# Mutating a nanobody against a DUF3553 protein

The target is a DUF3553 domain-containing protein from a Chloroflexota bacterium, and the sequence may represent just one domain of it.

Target sequence: MTKYIWRVKTRLPERYLTPCKVLARGKMNTCLVEFEDGYQVTTSRNYVMKWETMQRKLAKRSLKKSDISKNSNA

Its site combines a helical stretch from W51 to A59, the strand segment L17 to P19, and neighbouring loops. Every statement about binding here comes from computed structures, with nothing measured experimentally.

Starting nanobody: QVQLQESGGGLVQAGGSLRLSCAASGSSFIPHLMGWYRQAPGKLRELVAAITAGRYAFYADSVKGRFTISRDNAKNTVYLQMNSLKAEDTAVYYCNALRSTDYTEYVYWGQGTQVTVSS

Numbering is sequential along each chain, rather than by an antibody scheme. All mutations are in the nanobody, and each mutant is built on the running best and compared with it. Initially that is the starting design, which has no reliably predicted placement on the target.

## Mutant 1: H32L

What happens when CDR1's H32 becomes leucine?

Result: The mutant ranks lower. Leucine replaces a polar ring with a hydrophobic branch, but neither version docks convincingly, so contacts cannot explain the drop.

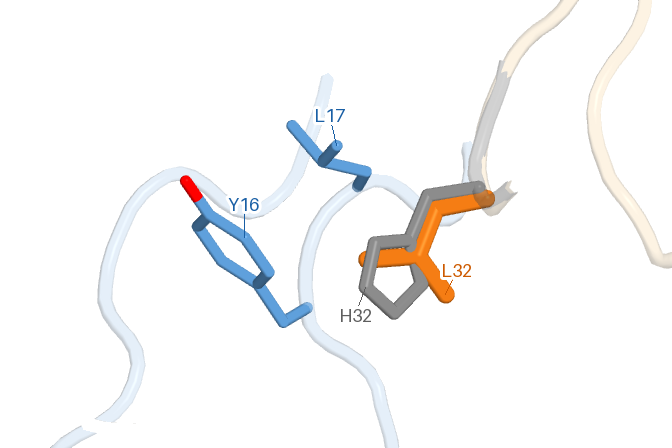
H32L near target Y16 and L17, with the old binder overlaid on the new pose, the old side chain gray, the new one orange and target residues blue. Dashes in these pictures mark polar contacts in a single prediction; only those that persist from model to model count as bonds in the text.

## Mutant 2: Y56L

How does leucine compare with tyrosine at CDR2 position 56?

Result: Y56L is predicted to diminish binding. It removes an aromatic ring and a hydroxyl, though the placement is too uncertain to say which matters.

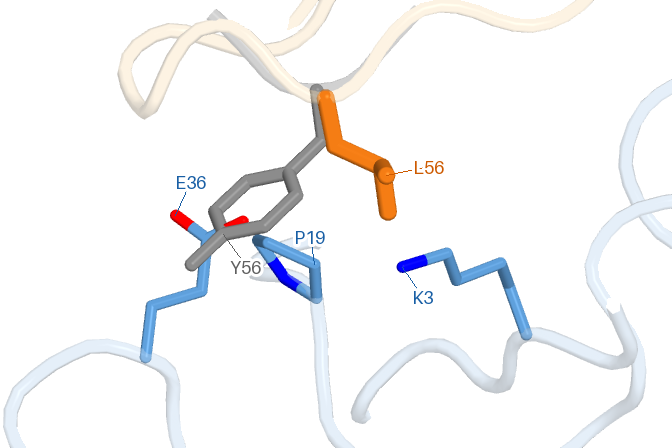
Y56L near target K3, P19 and E36, with the old binder overlaid on the new pose.

## Mutant 3: H32Y

What does a larger ring do at position 32?

Result: Tyrosine ranks lower than histidine. With or without the added aromatic surface, the nanobody has no dependable pose to interpret.

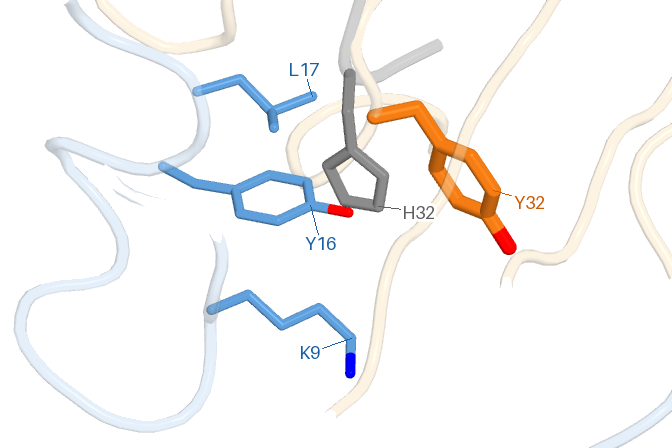
H32Y with target K9, Y16 and L17.

## Mutant 4: S100R and T101F

CDR3 exchanges two small polar residues for arginine and phenylalanine. How does it fare?

Result: Together they are predicted to diminish binding. The pose remains unresolved, and the effects of charge and bulk cannot be separated.

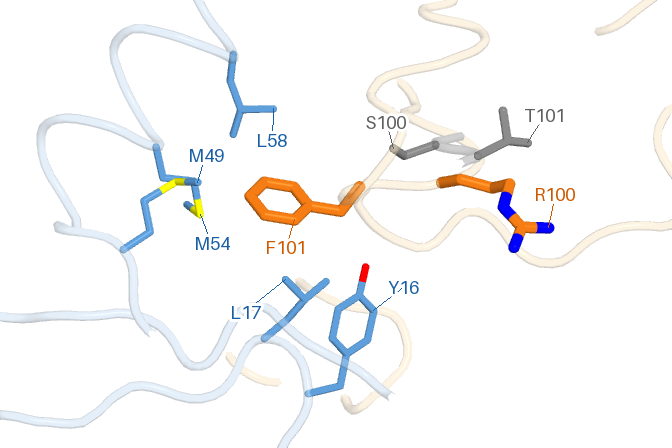
S100R and T101F near target Y16, L17, M49, M54 and L58, with the old binder overlaid on the new pose.

## Mutant 5: S100W

What follows from placing tryptophan at position 100?

Result: S100W ranks lower. The large indole offers more packing surface than serine, yet no trustworthy interface emerges.

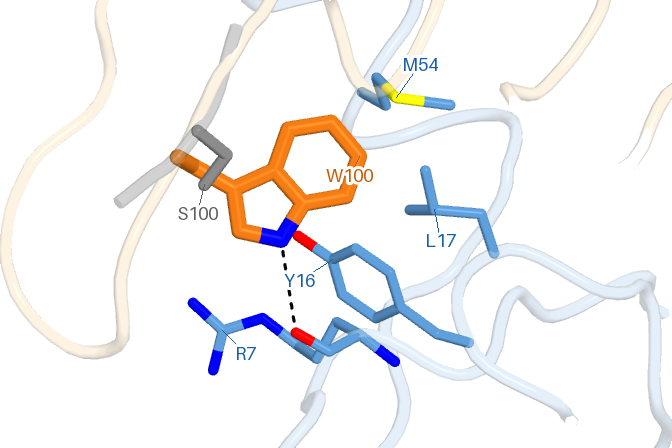
S100W with target R7, Y16, L17 and M54.

## Mutant 6: F58I

How does CDR2 respond when F58 becomes isoleucine?

Result: The mutation is predicted to diminish binding. Both residues are hydrophobic, so size or shape may matter, but there are no reliable contacts to check.

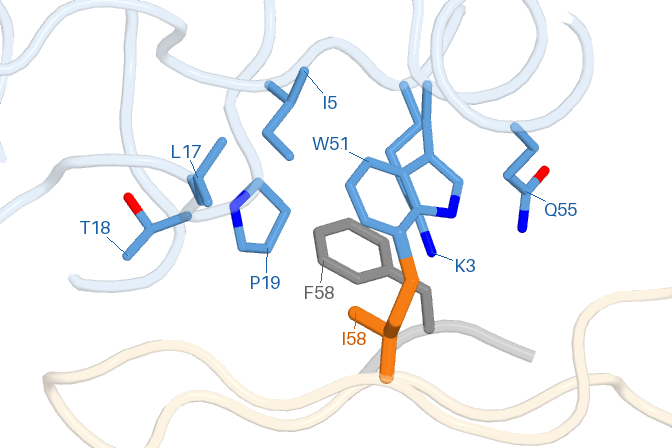
F58I with target K3, I5, L17, T18, P19, W51 and Q55.

## Mutant 7: F58W and S100F

What is the effect of enlarging both CDR2 position 58 and CDR3 position 100?

Result: The double mutant ranks lower. Its docking stays uncertain, and neither aromatic substitution can be blamed individually.

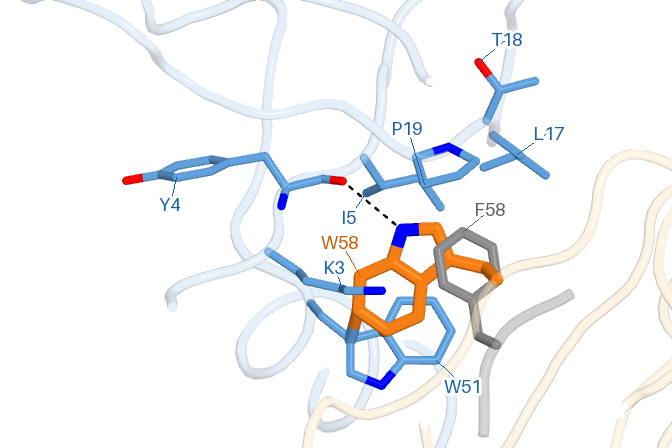
F58W with target K3, Y4, I5, L17, T18, P19 and W51.

## Mutant 8: Y108G

What if CDR3's Y108 loses its side chain?

Result: Glycine here is predicted to diminish binding. It may loosen the loop, although without a settled pose this is conjecture.

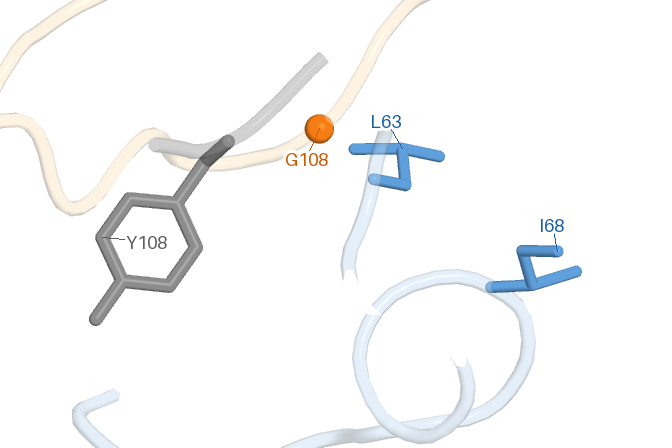
Y108G with target L63 and I68.

## Mutant 9: L98I

How does swapping CDR3's L98 for its isomer affect the design?

Result: L98I ranks lower. The branch moves closer to the backbone, but neither design yields contacts firm enough to explain the difference. The starting design remains the running best.

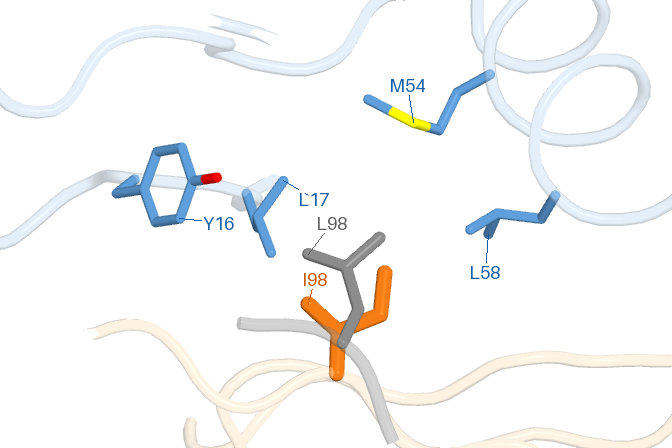
L98I with target Y16, L17, M54 and L58.

## Mutant 10: S100N

What does asparagine do at position 100?

Result: S100N is predicted to boost binding and becomes the running best. The serine version has no clear placement, whereas N100 rests against target K9 and Y16 and hydrogen-bonds to Y16.

A compact amide probably offers a reach and bonding geometry that suit this spot. That would fit the lower rank of tryptophan, though arginine and phenylalanine appear here only in double mutants.

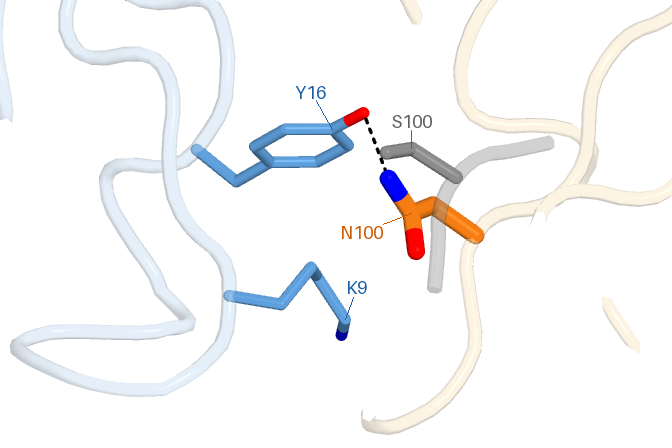
S100N with target K9 and Y16.

## Mutant 11: A57E

On the S100N design, what happens when CDR2's A57 becomes glutamate?

Result: The mutant ranks lower. Alanine grazes target W51, while glutamate finds no lasting partner. Elsewhere, binder Y37 loses its packing with target R61, binder L47 leaves target A59, and binder Y56 loses its hydrogen bond to target E36. The larger side chain may disturb how its neighbours sit.

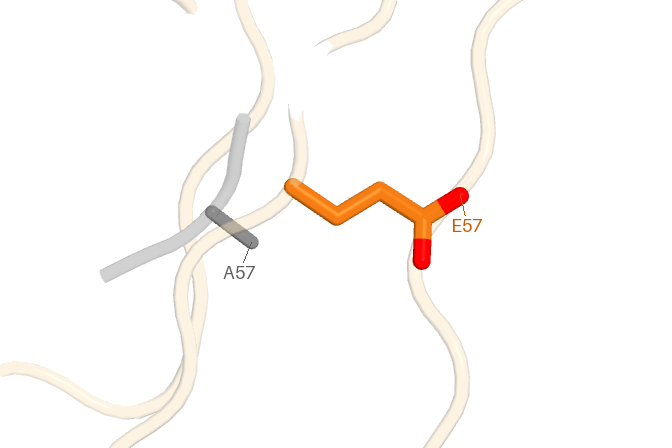
A57E, with no target residue close enough to draw.

## Mutant 12: Y108R

How does a positive charge fare at CDR3 position 108?

Result: Y108R is predicted to diminish binding sharply. Tyrosine only brushes target D67 and N71, yet with arginine the pose becomes unreliable. Such slight contacts hardly explain the loss. Since glycine also ranks lower, the ring may support the nanobody's own structure.

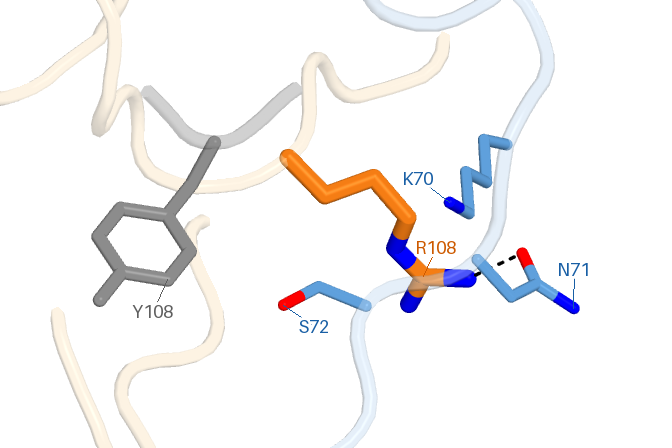
Y108R with target K70, N71 and S72.

## Mutant 13: H32N

What comes of putting a neutral amide at position 32?

Result: This mutant ranks far lower. H32 lies against target K9 and Y16 in the running best, and with asparagine the nanobody no longer docks convincingly. The amide may offer too little to replace the ring's packing.

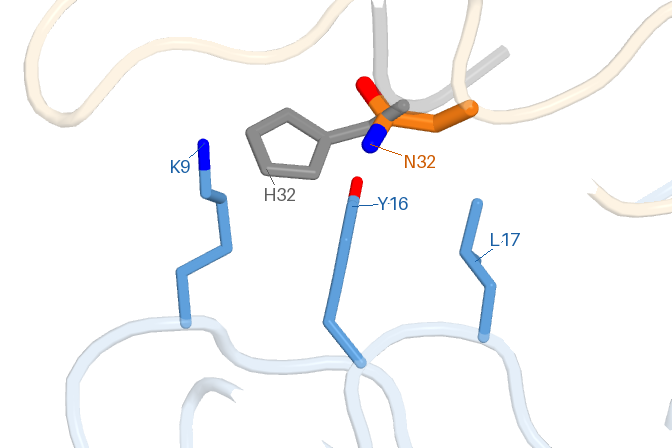
H32N with target K9, Y16 and L17.

## Mutant 14: L98F

How does phenylalanine compare with leucine at position 98?

Result: The ranking is essentially unchanged, so L98 stays. Leucine skims target Y16 and R61, whereas phenylalanine nestles against target L17, M54 and L58 in a shifted pose.

Binder L33 and L47 gain packing with target W51, and binder Y37 with target A59. However, Y37 loses its hydrogen bond to the target L58 backbone and its contact with target R61, and binder R45 leaves target L63. The gains and losses appear to cancel.

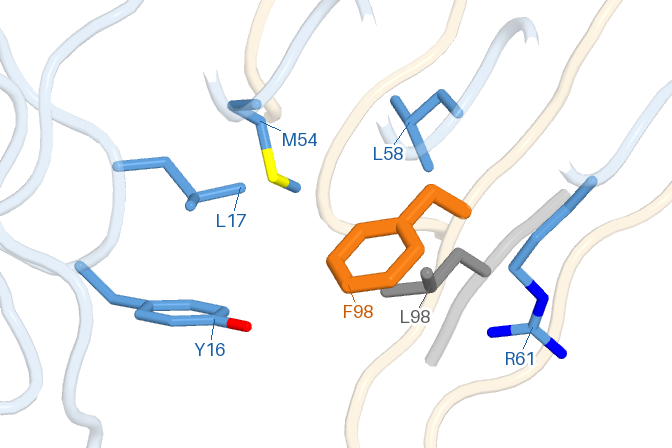
L98F with target Y16, L17, M54, L58 and R61.

## Mutant 15: L33E

What happens when CDR1's hydrophobic L33 becomes acidic?

Result: L33E ranks higher and joins S100N in the running best. Leucine contacts target L58. Glutamate instead lies along target L17 and M54 and forms salt bridges with target K57 and R61. It plausibly suits a hydrophobic patch edged with positive charge, because its carbon stem can pack while its tip pairs with the charges.

The pose also moves. Binder Y37 gains packing and binder R45 a backbone hydrogen bond with target S62, while binder A50 meets target L58. Binder R45 and W109 both leave target L63.

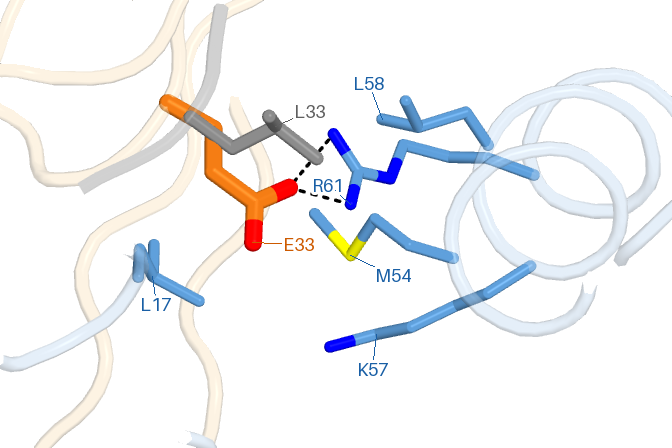
L33E with target L17, M54, K57, L58 and R61.

## Mutant 16: H32D and G54R

What is the combined effect of aspartate in CDR1 and arginine in CDR2?

Result: The pair is predicted to boost binding, and both mutations enter the running best. Like histidine, D32 packs against target Y16, but it also makes a salt bridge with target K9. Binder R54 reaches target T18, where glycine has no steady contact. The pose adjusts, and binder N100 stops packing against target K9.

Charge pairing could explain why aspartate is accommodated where leucine, tyrosine and asparagine rank lower. Those mutants have different backgrounds, however, and neither new mutation is tested alone, so the credit belongs to the pair.

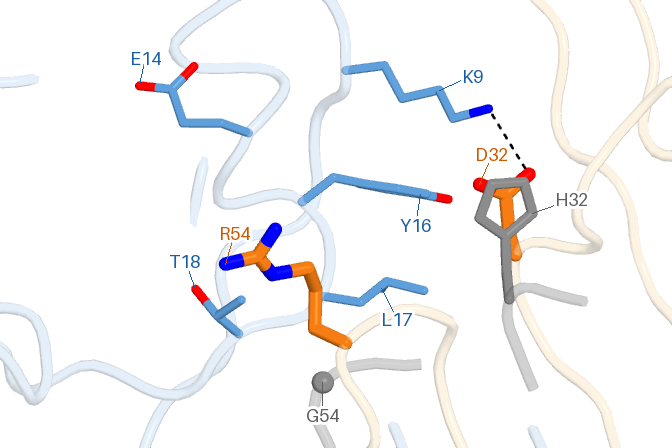
H32D and G54R with target K9, E14, Y16, L17 and T18.

## Mutant 17: A57T

How does threonine fare at CDR2 position 57?

Result: A57T ranks far lower. Alanine's light touch on target W51 disappears, threonine makes no steady target contact, and the pose shifts. That lost touch hardly accounts for so large a drop. Taken with A57E, it suggests that this position prefers a small side chain.

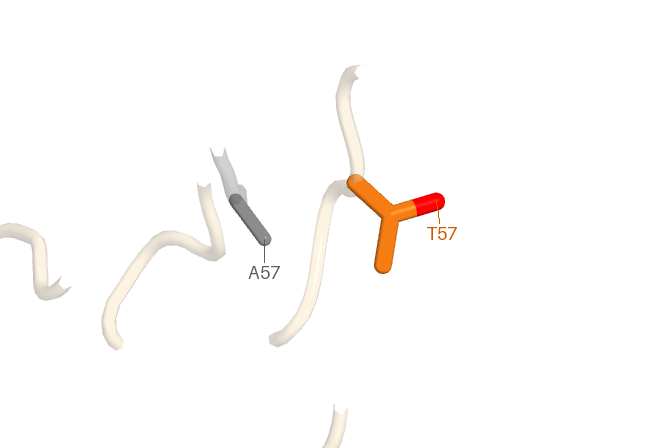
A57T, with no target residue close enough to draw.

## The final design

Mutant 16 is the overall best, carrying H32D, L33E, G54R and S100N. It ranks far higher than the start and has a confidently predicted interface.

Final sequence: QVQLQESGGGLVQAGGSLRLSCAASGSSFIPDEMGWYRQAPGKLRELVAAITARRYAFYADSVKGRFTISRDNAKNTVYLQMNSLKAEDTAVYYCNALRNTDYTEYVYWGQGTQVTVSS

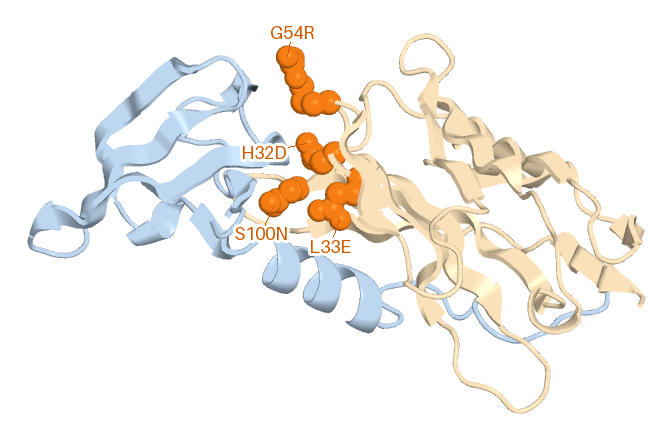
The final complex, with the target pale blue, the binder pale orange and side chains that differ from the start as orange spheres.

## What this target wants

The predictions favor hydrophobic packing bordered by acidic and polar side chains. Binder F58 covers target W51, M54, Q55 and L58, and binder Y37, L47 and A50 also gather around target L58. Binder Y56 lies against target T18 and P19 and hydrogen-bonds to target E36, with binder R54 also touching T18.

The target's positive charges are met by acids: binder D32 pairs with target K9, binder E33 with target R61 and, in the final pose, binder E105 with target K57. Binder N100 supplies a compact polar group, hydrogen-bonding to target Y16 and making a backbone hydrogen bond with target K9.

The predictions also favor keeping the binder's small A57 and its aromatic Y56, F58 and Y108. They disfavor leucine, tyrosine or asparagine at position 32, isoleucine at 98 and tryptophan at 100. Extra hydrophobic contact, as with L98F, brings no predicted gain when other contacts are lost in exchange.